Scientist: How can a nanobody grip a site where greasy helix and strand side chains lie among histidines and lysines? The target is the 4-fold beta flower domain-containing protein from a Chitinophagaceae bacterium.

Its sequence, possibly a single domain, is: MYPIINQQQKVIAYFYHHMIIDNSLQQVMGIVLGDIVYGYHNKPVGKLLHGNFRNADGKLLGMIADEHLHLQPSTDEMKHYIVQGWQIVMQVKDHTAMWVKEVSQWHQESITEVLMNHFPIGLALAVD

The starting nanobody is: DVQLVESGGGLVQAGGSLRLSCAASGFTISDSNTYWGRQAPGKGREWVSGIDGEYGPTAYASSVKGRFTISRDNAKNTLYLQMNNLKPEDTALYYCVKAKTDDPFLAFRSDDNNYWGQGTQVTVSS

Computed backbone of the complex, before any changes:
């Protein structure tokens, strides 16, 4: 797994196999479809461009760290994650191209905070 | 060459059942992400069900969950869709789909990311 870091270089989530996985390694919070980021809402959250997560205004939400490639999920964890990722992708209705400029400014909310705003209550209660 | 040949479609009354088959060649079905898609008259293609090749979990569109079951027979290199309690809204051309990559989510991208069969017609009368 690849750590996702905030502006303070703290690990806030993990990226693996097109999935954004929470810091506790319990849940898929979002997926990347092509370069477009989706959570559990049917609208895009932003893009992953050149290792950087960005909102629609191009502001930074998180960065994939270069130096931490050591975390590997188990087969059982991957089965669990992929089912959650499919729940997200099945709700995608408007998968169209979008343009996102790359600016140096950070957004106030991180990628995990933005994704949590779309997290369904029923799925949160089903967390093991 | 990748080939996907669907069969098992037909005319059935509402509440009935059908089993679709997809004979795959040119690849090993257990190593690939494979899906069933459908297209109703005058509508776009929609995702129905998928099975992950590497890890094996299945998923379903909400409209078919609990009624449809995806499975595969790796020895026959064949994908199946068991469709129970069929409704007129299930009337469509059903396609077997193979992803071109190991990305588990590309079913919702362009057709260029997938191989598609020719389809088998399912017609559900009221």
């Amino acid at each position: 797994m690849y750590p996702i870091i905030n502006q303070q270089q703290k690990v806030i989530a993990y990226f693996y196999h097109h999935m954004i996985i929470d810091n506790s390694l319990q849940q898929v919070m979002g997926i990347v479809l092509g370069d477009i980021v989706y959570g559990y809402h049917n609208k895009p959250v932003g893009k992953l461009l050149h290792g950087n997560f960005r909102n629609a205004d191009g502001k930074l939400l998180g960065m994939i760290a270069d130096e931490h490639l050591h975390l590997q999920p188990s087969t059982d964890e991957m089965k669990h994650y992929i089912v959650q990722g499919w729940q997200i992708v099945m709700q995608v209705k408007d998968h169209t191209a979008m343009w996102v400029k790359e600016v140096s400014q950070w957004h106030q909310e991180s990628i995990t905070e933005v994704l949590m705003n779309h997290f369904p209550i029923g799925l949160a209660l089903a967390v093991d | 060459d990748v080939q996907l040949v669907e069969s098992g479609g037909g005319l059935v009354q509402a509440g009935g059942s059908l089993r679709l088959s997809c004979a795959a060649s040119g690849f090993t079905i257990s190593d690939s992400n494979t899906y069933w898609g459908r297209q109703a008259p005058g509508k776009g293609r929609e995702w129905v069900s998928g099975i992950d090749g590497e890890y094996g979990p299945t998923a379903y569109a909400s409209s078919v969950k609990g009624r449809f079951t995806i499975s595969r027979d790796n020895a026959k290199n064949t994908l199946y869709l068991q469709m129970n309690n069929l409704k007129p809204e299930d009337t469509a051309l059903y396609y077997c789909v193979k992803a071109k990559t190991d990305d588990p989510f590309l079913a919702f991208r362009s057709d260029d990311n997938n191989y598609w069969g020719q389809g088998t017609q399912v017609t559900v009368s009221s």

Colleague: It must cover nonpolar surface while accommodating the polar neighbours. Every structure and effect here is predicted, and none rests on measurement. Numbering runs sequentially along each chain, without an antibody scheme, and replacements are always in the binder.

Scientist: What happens with Thr58Tyr in CDR2 and Phe108Ala in CDR3?

Colleague: This mutant is predicted to impair binding. Thr58 only grazes target Val83 and Trp86, while Phe108 rests against target Val89 and Met90. Alanine probably uncovers that greasy patch, but the mutant has no reliable placement, and neither replacement is isolated.

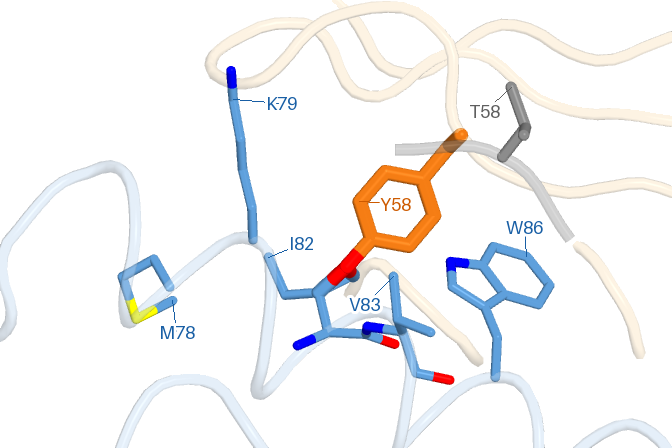
Thr58Tyr, with the old side chain gray, the new orange, and target residues including Val83 and Trp86 blue. Here and below, any dashes link polar atoms that lie close in one sampled model; the text follows the consensus of the predictions, so the two can differ.

Scientist: And Thr58Arg with Phe105Arg?

Colleague: The predicted effect is strongly negative. Phe105, in CDR3, nestles among target His18, Met19, Ile31, Gly85, Trp86 and Val89. Burying a charge there is likely costly, though Arg58 may contribute, and the new contacts are uncertain.

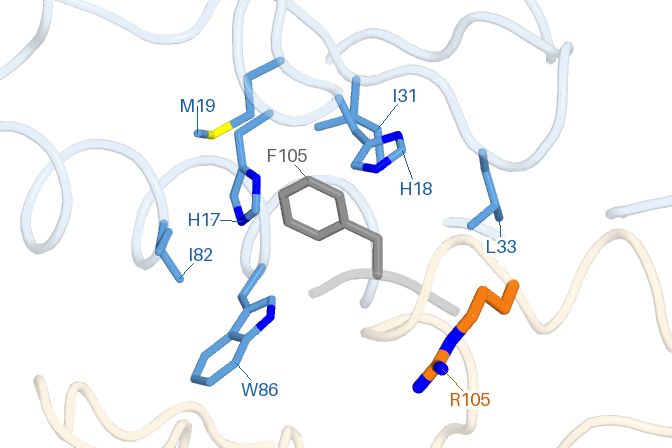
Phe105Arg, overlaid on the earlier pose, near target Met19, Ile31 and Trp86.

Scientist: What about Pro57Phe?

Colleague: It is predicted to impair binding. This CDR2 proline lies against the target helix at Lys79 and Ile82. A larger ring may fit poorly in the present loop, but no dependable complex emerges to show why.

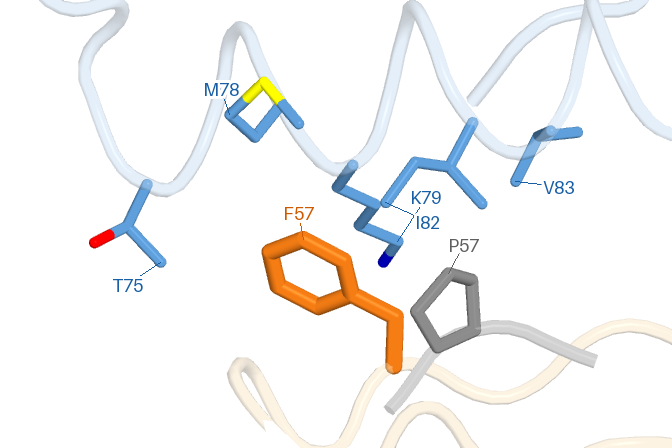
Pro57Phe near target Lys79, Ile82 and Val83.

Scientist: How does Tyr55Gly with Phe105Ile fare?

Colleague: The pair is predicted to impair binding severely. Tyr55, in CDR2, covers target Thr75, Met78 and Ile82. Glycine removes that side chain and isoleucine replaces the flat ring at 105, so both patches may suffer. The mutant's position is unresolved.

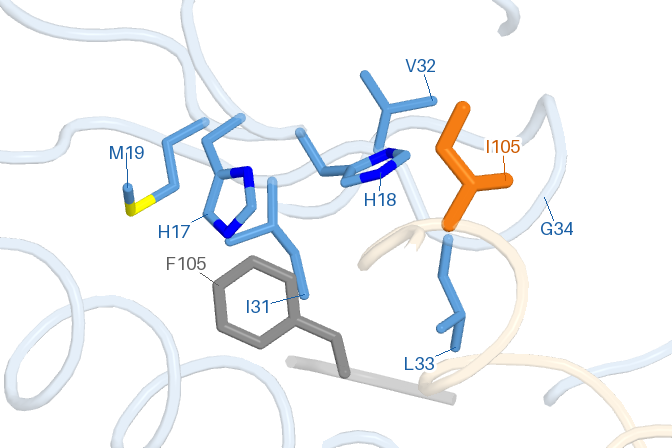
Phe105Ile, overlaid on the earlier pose, near target His18, Met19 and Ile31.

Scientist: And Pro104Ile?

Colleague: Its predicted effect is negative. Pro104 touches target His17, and its backbone hydrogen-bonds to target Trp86. Proline's rigidity may hold CDR3 in shape for that bond; with isoleucine, the contacts cannot be assigned.

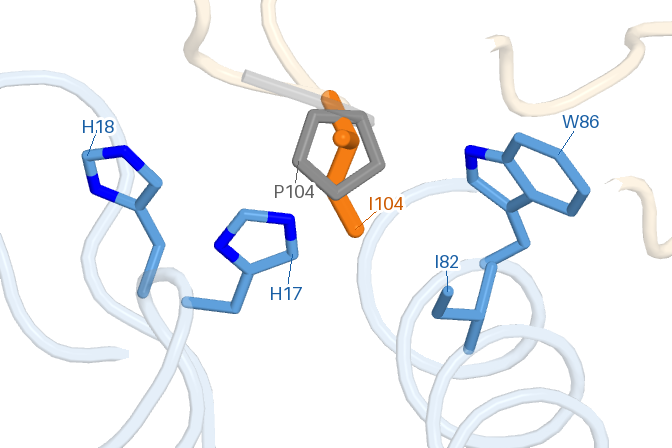
Pro104Ile near target His17 and Trp86.

Scientist: What does Phe105Leu do?

Colleague: It is predicted to impair binding, and leaves the docking uncertain. Leucine is still hydrophobic, so the pocket between target Met19, Ile31 and Trp86 seems to need the size or flatness of a ring too.

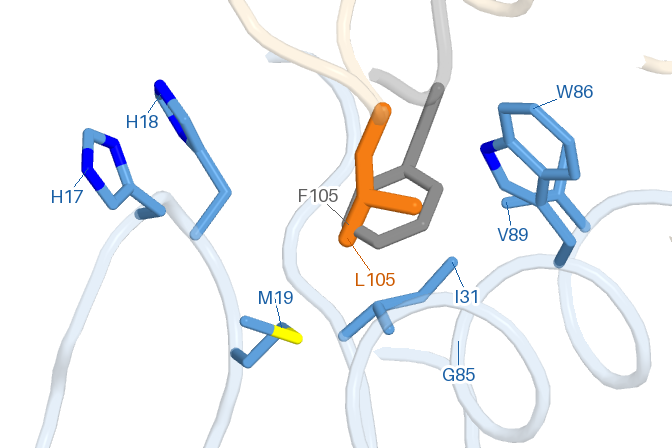
Phe105Leu near target Met19, Ile31 and Trp86.

Scientist: And Phe105Ser with Phe108Leu?

Colleague: The predicted effect is negative. Both original rings meet target Val89. Small, polar serine would probably underfill the pocket, and leucine may cover less of target Met90, but there is no trustworthy geometry to check.

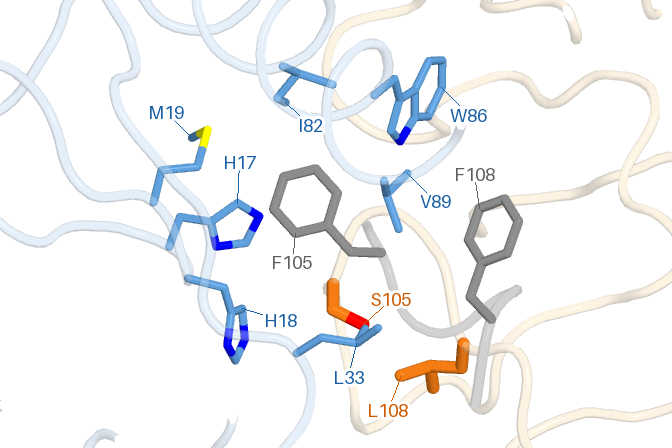
Phe105Ser and Phe108Leu, overlaid on the earlier pose, near target Met19, Trp86 and Val89.

Scientist: What about Thr58Ser?

Colleague: It is predicted to improve binding greatly, and becomes the incumbent, the design that further mutants build on. Serine keeps the hydroxyl and drops a methyl. It still brushes target Val83 but no longer Trp86, and binder Phe105 loses contact with target Val89. These contacts don't explain the gain; perhaps an unbranched residue lets CDR2 settle more easily.

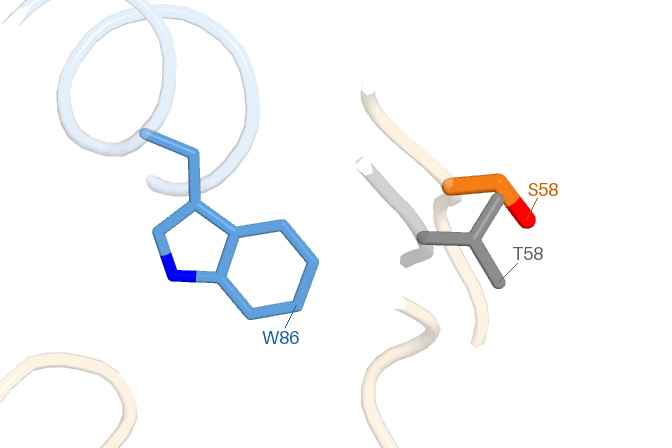
Thr58Ser near target Trp86.

Scientist: How does Asp103Gln compare?

Colleague: The predicted effect is strongly negative. In the incumbent, this CDR3 aspartate hydrogen-bonds to target His18. Glutamine, longer and neutral, may miss that partner, and no convincing arrangement appears.

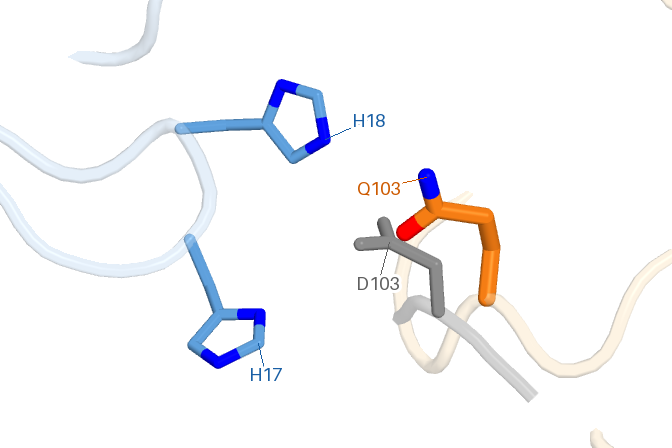
Asp103Gln, overlaid on the earlier pose, near target His17 and His18.

Scientist: And Phe105Ile by itself?

Colleague: That replacement is predicted to impair binding sharply. The incumbent's ring sits against target Met19, Ile31, Gly85 and Trp86. Isoleucine gives no settled complex, suggesting, as leucine does, that greasiness alone is insufficient.

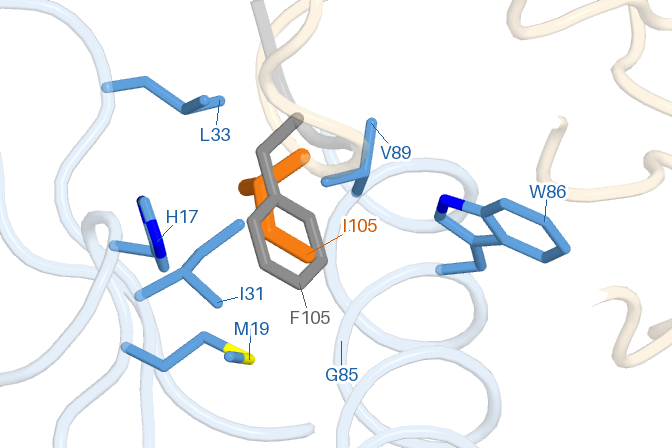
Phe105Ile near target Met19, Ile31, Gly85 and Trp86.

Scientist: What does Arg109Glu do?

Colleague: The predicted effect is positive, and it joins Ser58 in the incumbent. Arginine at this CDR3 position touches target Gly34. Glutamate touches target Leu33 as well and hydrogen-bonds to the Gly34 backbone, while binder Phe108 also reaches Leu33. A carboxylate can accept a bond from a backbone amide, which plausibly explains the preference.

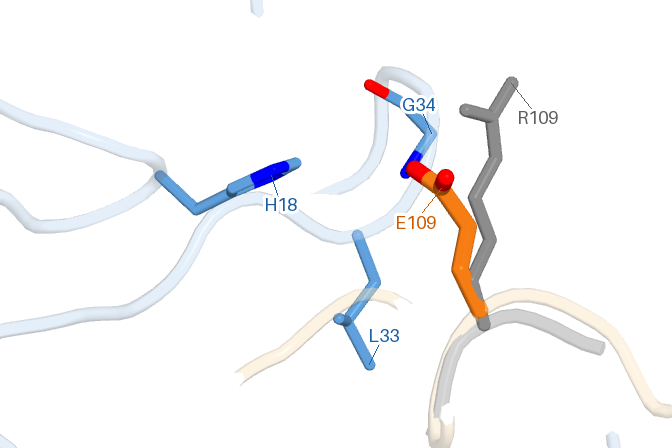
Arg109Glu near target Leu33 and Gly34.

Scientist: And Ala59Gln with Pro104Asp?

Colleague: Together they are predicted to impair binding greatly. Ala59, in CDR2, lies against target Trp86; Pro104 now meets target Ile82 and keeps its backbone bond to Trp86. Glutamine may crowd the helix, and aspartate may loosen CDR3 while putting charge beside nonpolar surface. The mutant cannot be placed reliably.

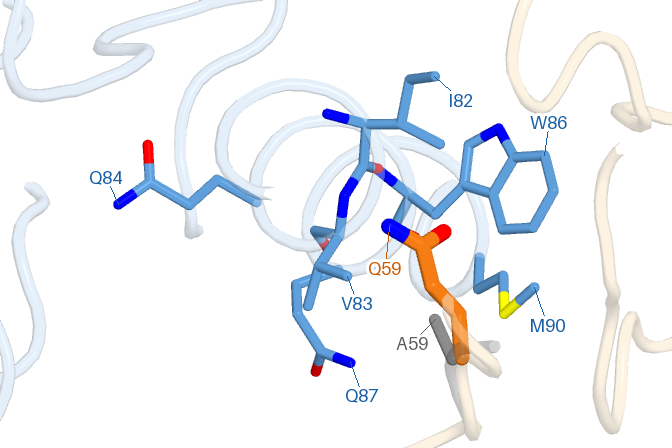
Ala59Gln, overlaid on the earlier pose, near target Trp86 and Met90.

Scientist: What about Asp52Asn with Pro57Phe?

Colleague: This mutant is predicted to improve binding, and both replacements enter the incumbent. In CDR2, Asn52 keeps the aspartate's contact with target Trp86 but loses Ile82. Phe57 retains the proline's contacts with target Ile82 and Val83 and trades Lys79 for Trp86. Elsewhere, binder Asn33 gains target Trp86, binder Tyr35 gains target Met90, and binder Glu46 forms a salt bridge with target Lys93.

Pro57Phe alone has a negative predicted effect on the starting design, so context appears to matter. Removing the charge at 52 might help the ring fit, but Ser58 and Glu109 are now present too, and neither new replacement can take sole credit.

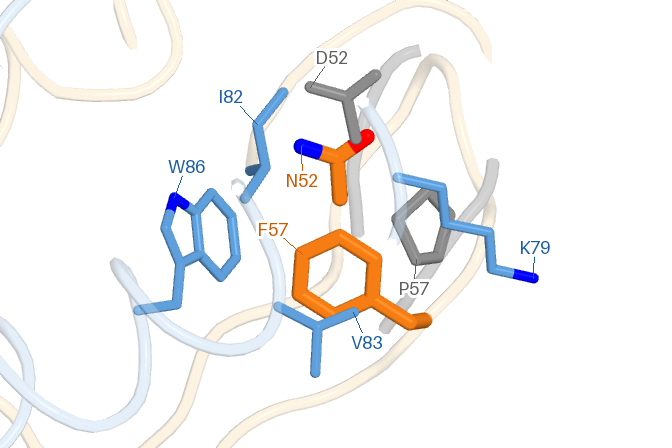
Asp52Asn and Pro57Phe near target Ile82, Val83 and Trp86.

Scientist: How does Ala99Gly fare?

Colleague: Its predicted effect is strongly negative. Neither residue at this CDR3 position consistently touches the target, though binder Ala59 loses contact with target Met90. Direct contacts leave the large drop unexplained; the methyl may support the loop from within.

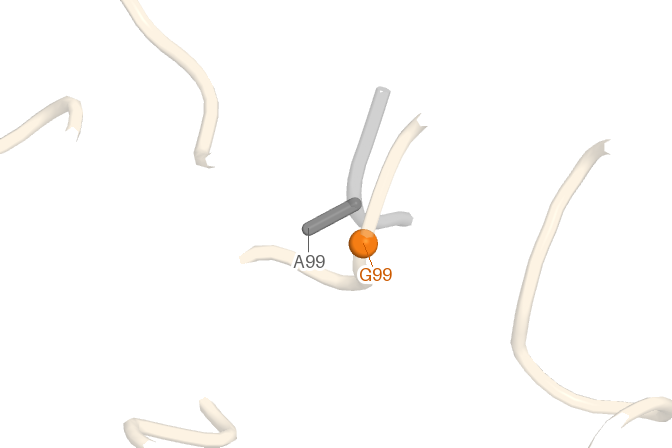
Ala99Gly, with no target residue near enough to draw.

Scientist: And Ile51Val?

Colleague: Predicted binding is essentially unchanged, so the incumbent keeps Ile51. Either CDR2 side chain merely skims target Trp86, so the extra carbon probably matters little.

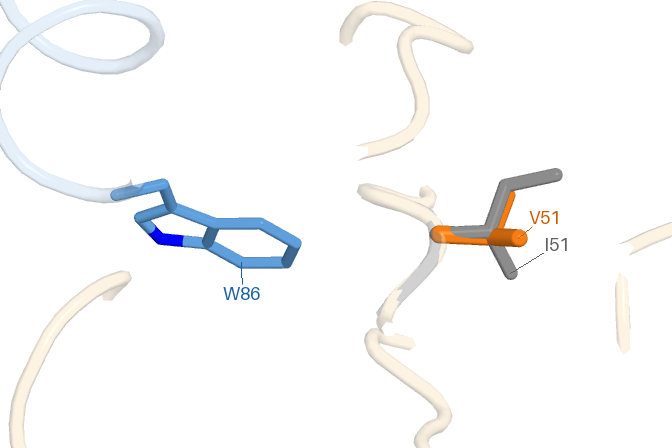
Ile51Val near target Trp86.

Scientist: What about Tyr55Glu with Phe105Tyr?

Colleague: The combination is predicted to impair binding. Tyr55 spans target Thr75, Met78, Lys79 and Ile82, whereas glutamate keeps only Lys79, forming a salt bridge. Tyr105 stays in the pocket but loses target Ile82. Binder Asn52 and Phe57 also leave target Trp86, and binder Glu109 no longer rests against target Gly34. The salt bridge apparently cannot repay the lost packing, though either replacement could be responsible.

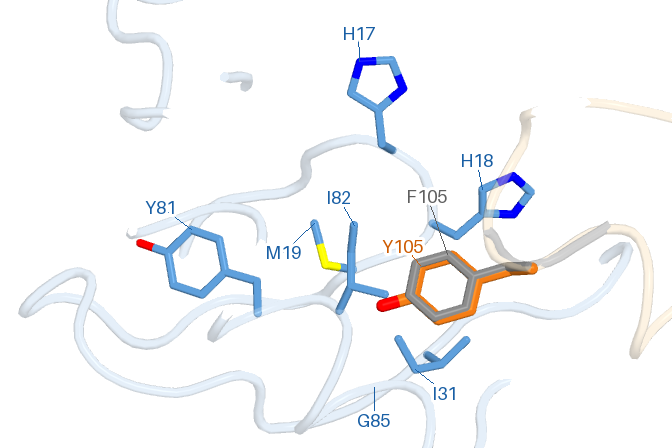
Phe105Tyr near target His18, Met19 and Ile31.

Scientist: And Leu106Met?

Colleague: The predicted effect is roughly neutral, and Leu106 stays. This CDR3 leucine leans on target His18, which methionine scarcely reaches, suggesting that the contact contributes little.

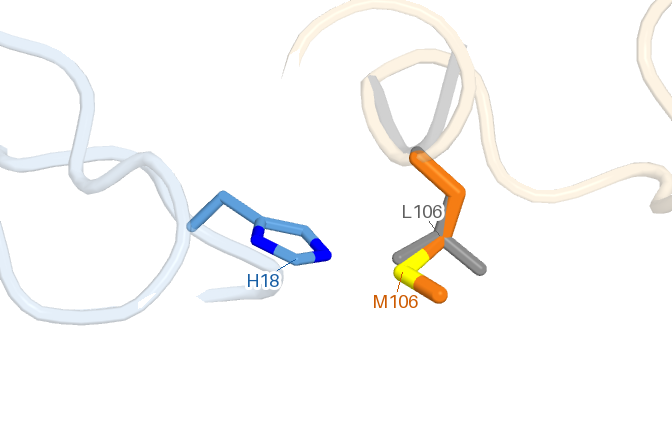
Leu106Met near target His18.

Scientist: What does Gly50Ser do?

Colleague: It is predicted to impair binding severely. Gly50, in CDR2, lies just within reach of target Trp86 and Met90. There may be no room for a side chain, although serine's contacts remain undetermined.

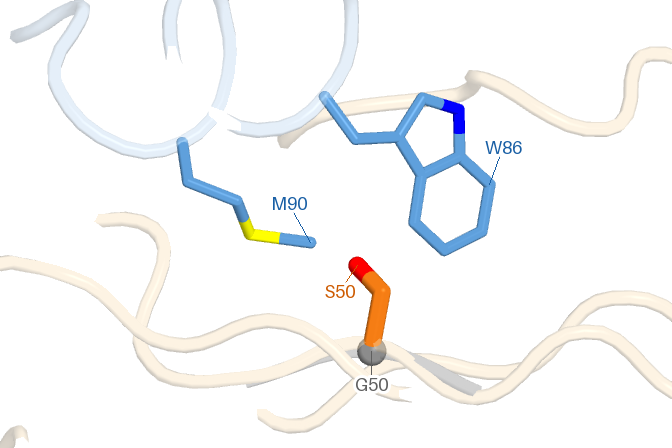
Gly50Ser, overlaid on the earlier pose, near target Trp86 and Met90.

Scientist: Which design comes out best overall?

Colleague: The one carrying Asp52Asn, Pro57Phe, Thr58Ser and Arg109Glu. Its predicted binding is far better than the starting design's, with a confidently modelled interface.

Its sequence is: DVQLVESGGGLVQAGGSLRLSCAASGFTISDSNTYWGRQAPGKGREWVSGINGEYGFSAYASSVKGRFTISRDNAKNTLYLQMNNLKPEDTALYYCVKAKTDDPFLAFESDDNNYWGQGTQVTVSS

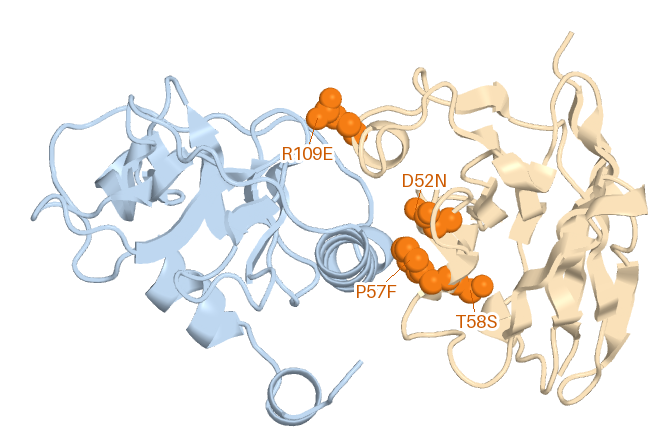
The final complex, with the target pale blue, the binder pale orange, and side chains that differ from the start as orange spheres.

Scientist: So what does this target want from a binder?

Colleague: The predictions favor aromatic cover over its nonpolar face. Binder Phe105 fills the pocket by target Met19, Ile31 and Trp86, and binder Phe108 spans target Leu33, Trp86, Val89 and Met90. Binder Tyr55 and Phe57 follow the helix around target Ile82, with Phe57 favored only in the design that also has Asn52, Ser58 and Glu109. Binder Tyr35 and Trp47 add cover over target Met90, though no mutant probes them.

Around that core, they favor well-placed polar groups: binder Asp103 for target His18, the binder's Pro104 backbone for target Trp86, and binder Glu109 for the target's Gly34 backbone. Framework Glu46, Tyr60 and Ser62 supply further modelled links to target Lys93 and Gln91.

They also favor small binder residues at Gly50 and Ser58, and possibly Ala59. They disfavor aliphatic residues at binder position 105, and probably small polar or charged ones, along with stripping the rings from 55 or 108, replacing Pro104, or trimming Ala99 to glycine.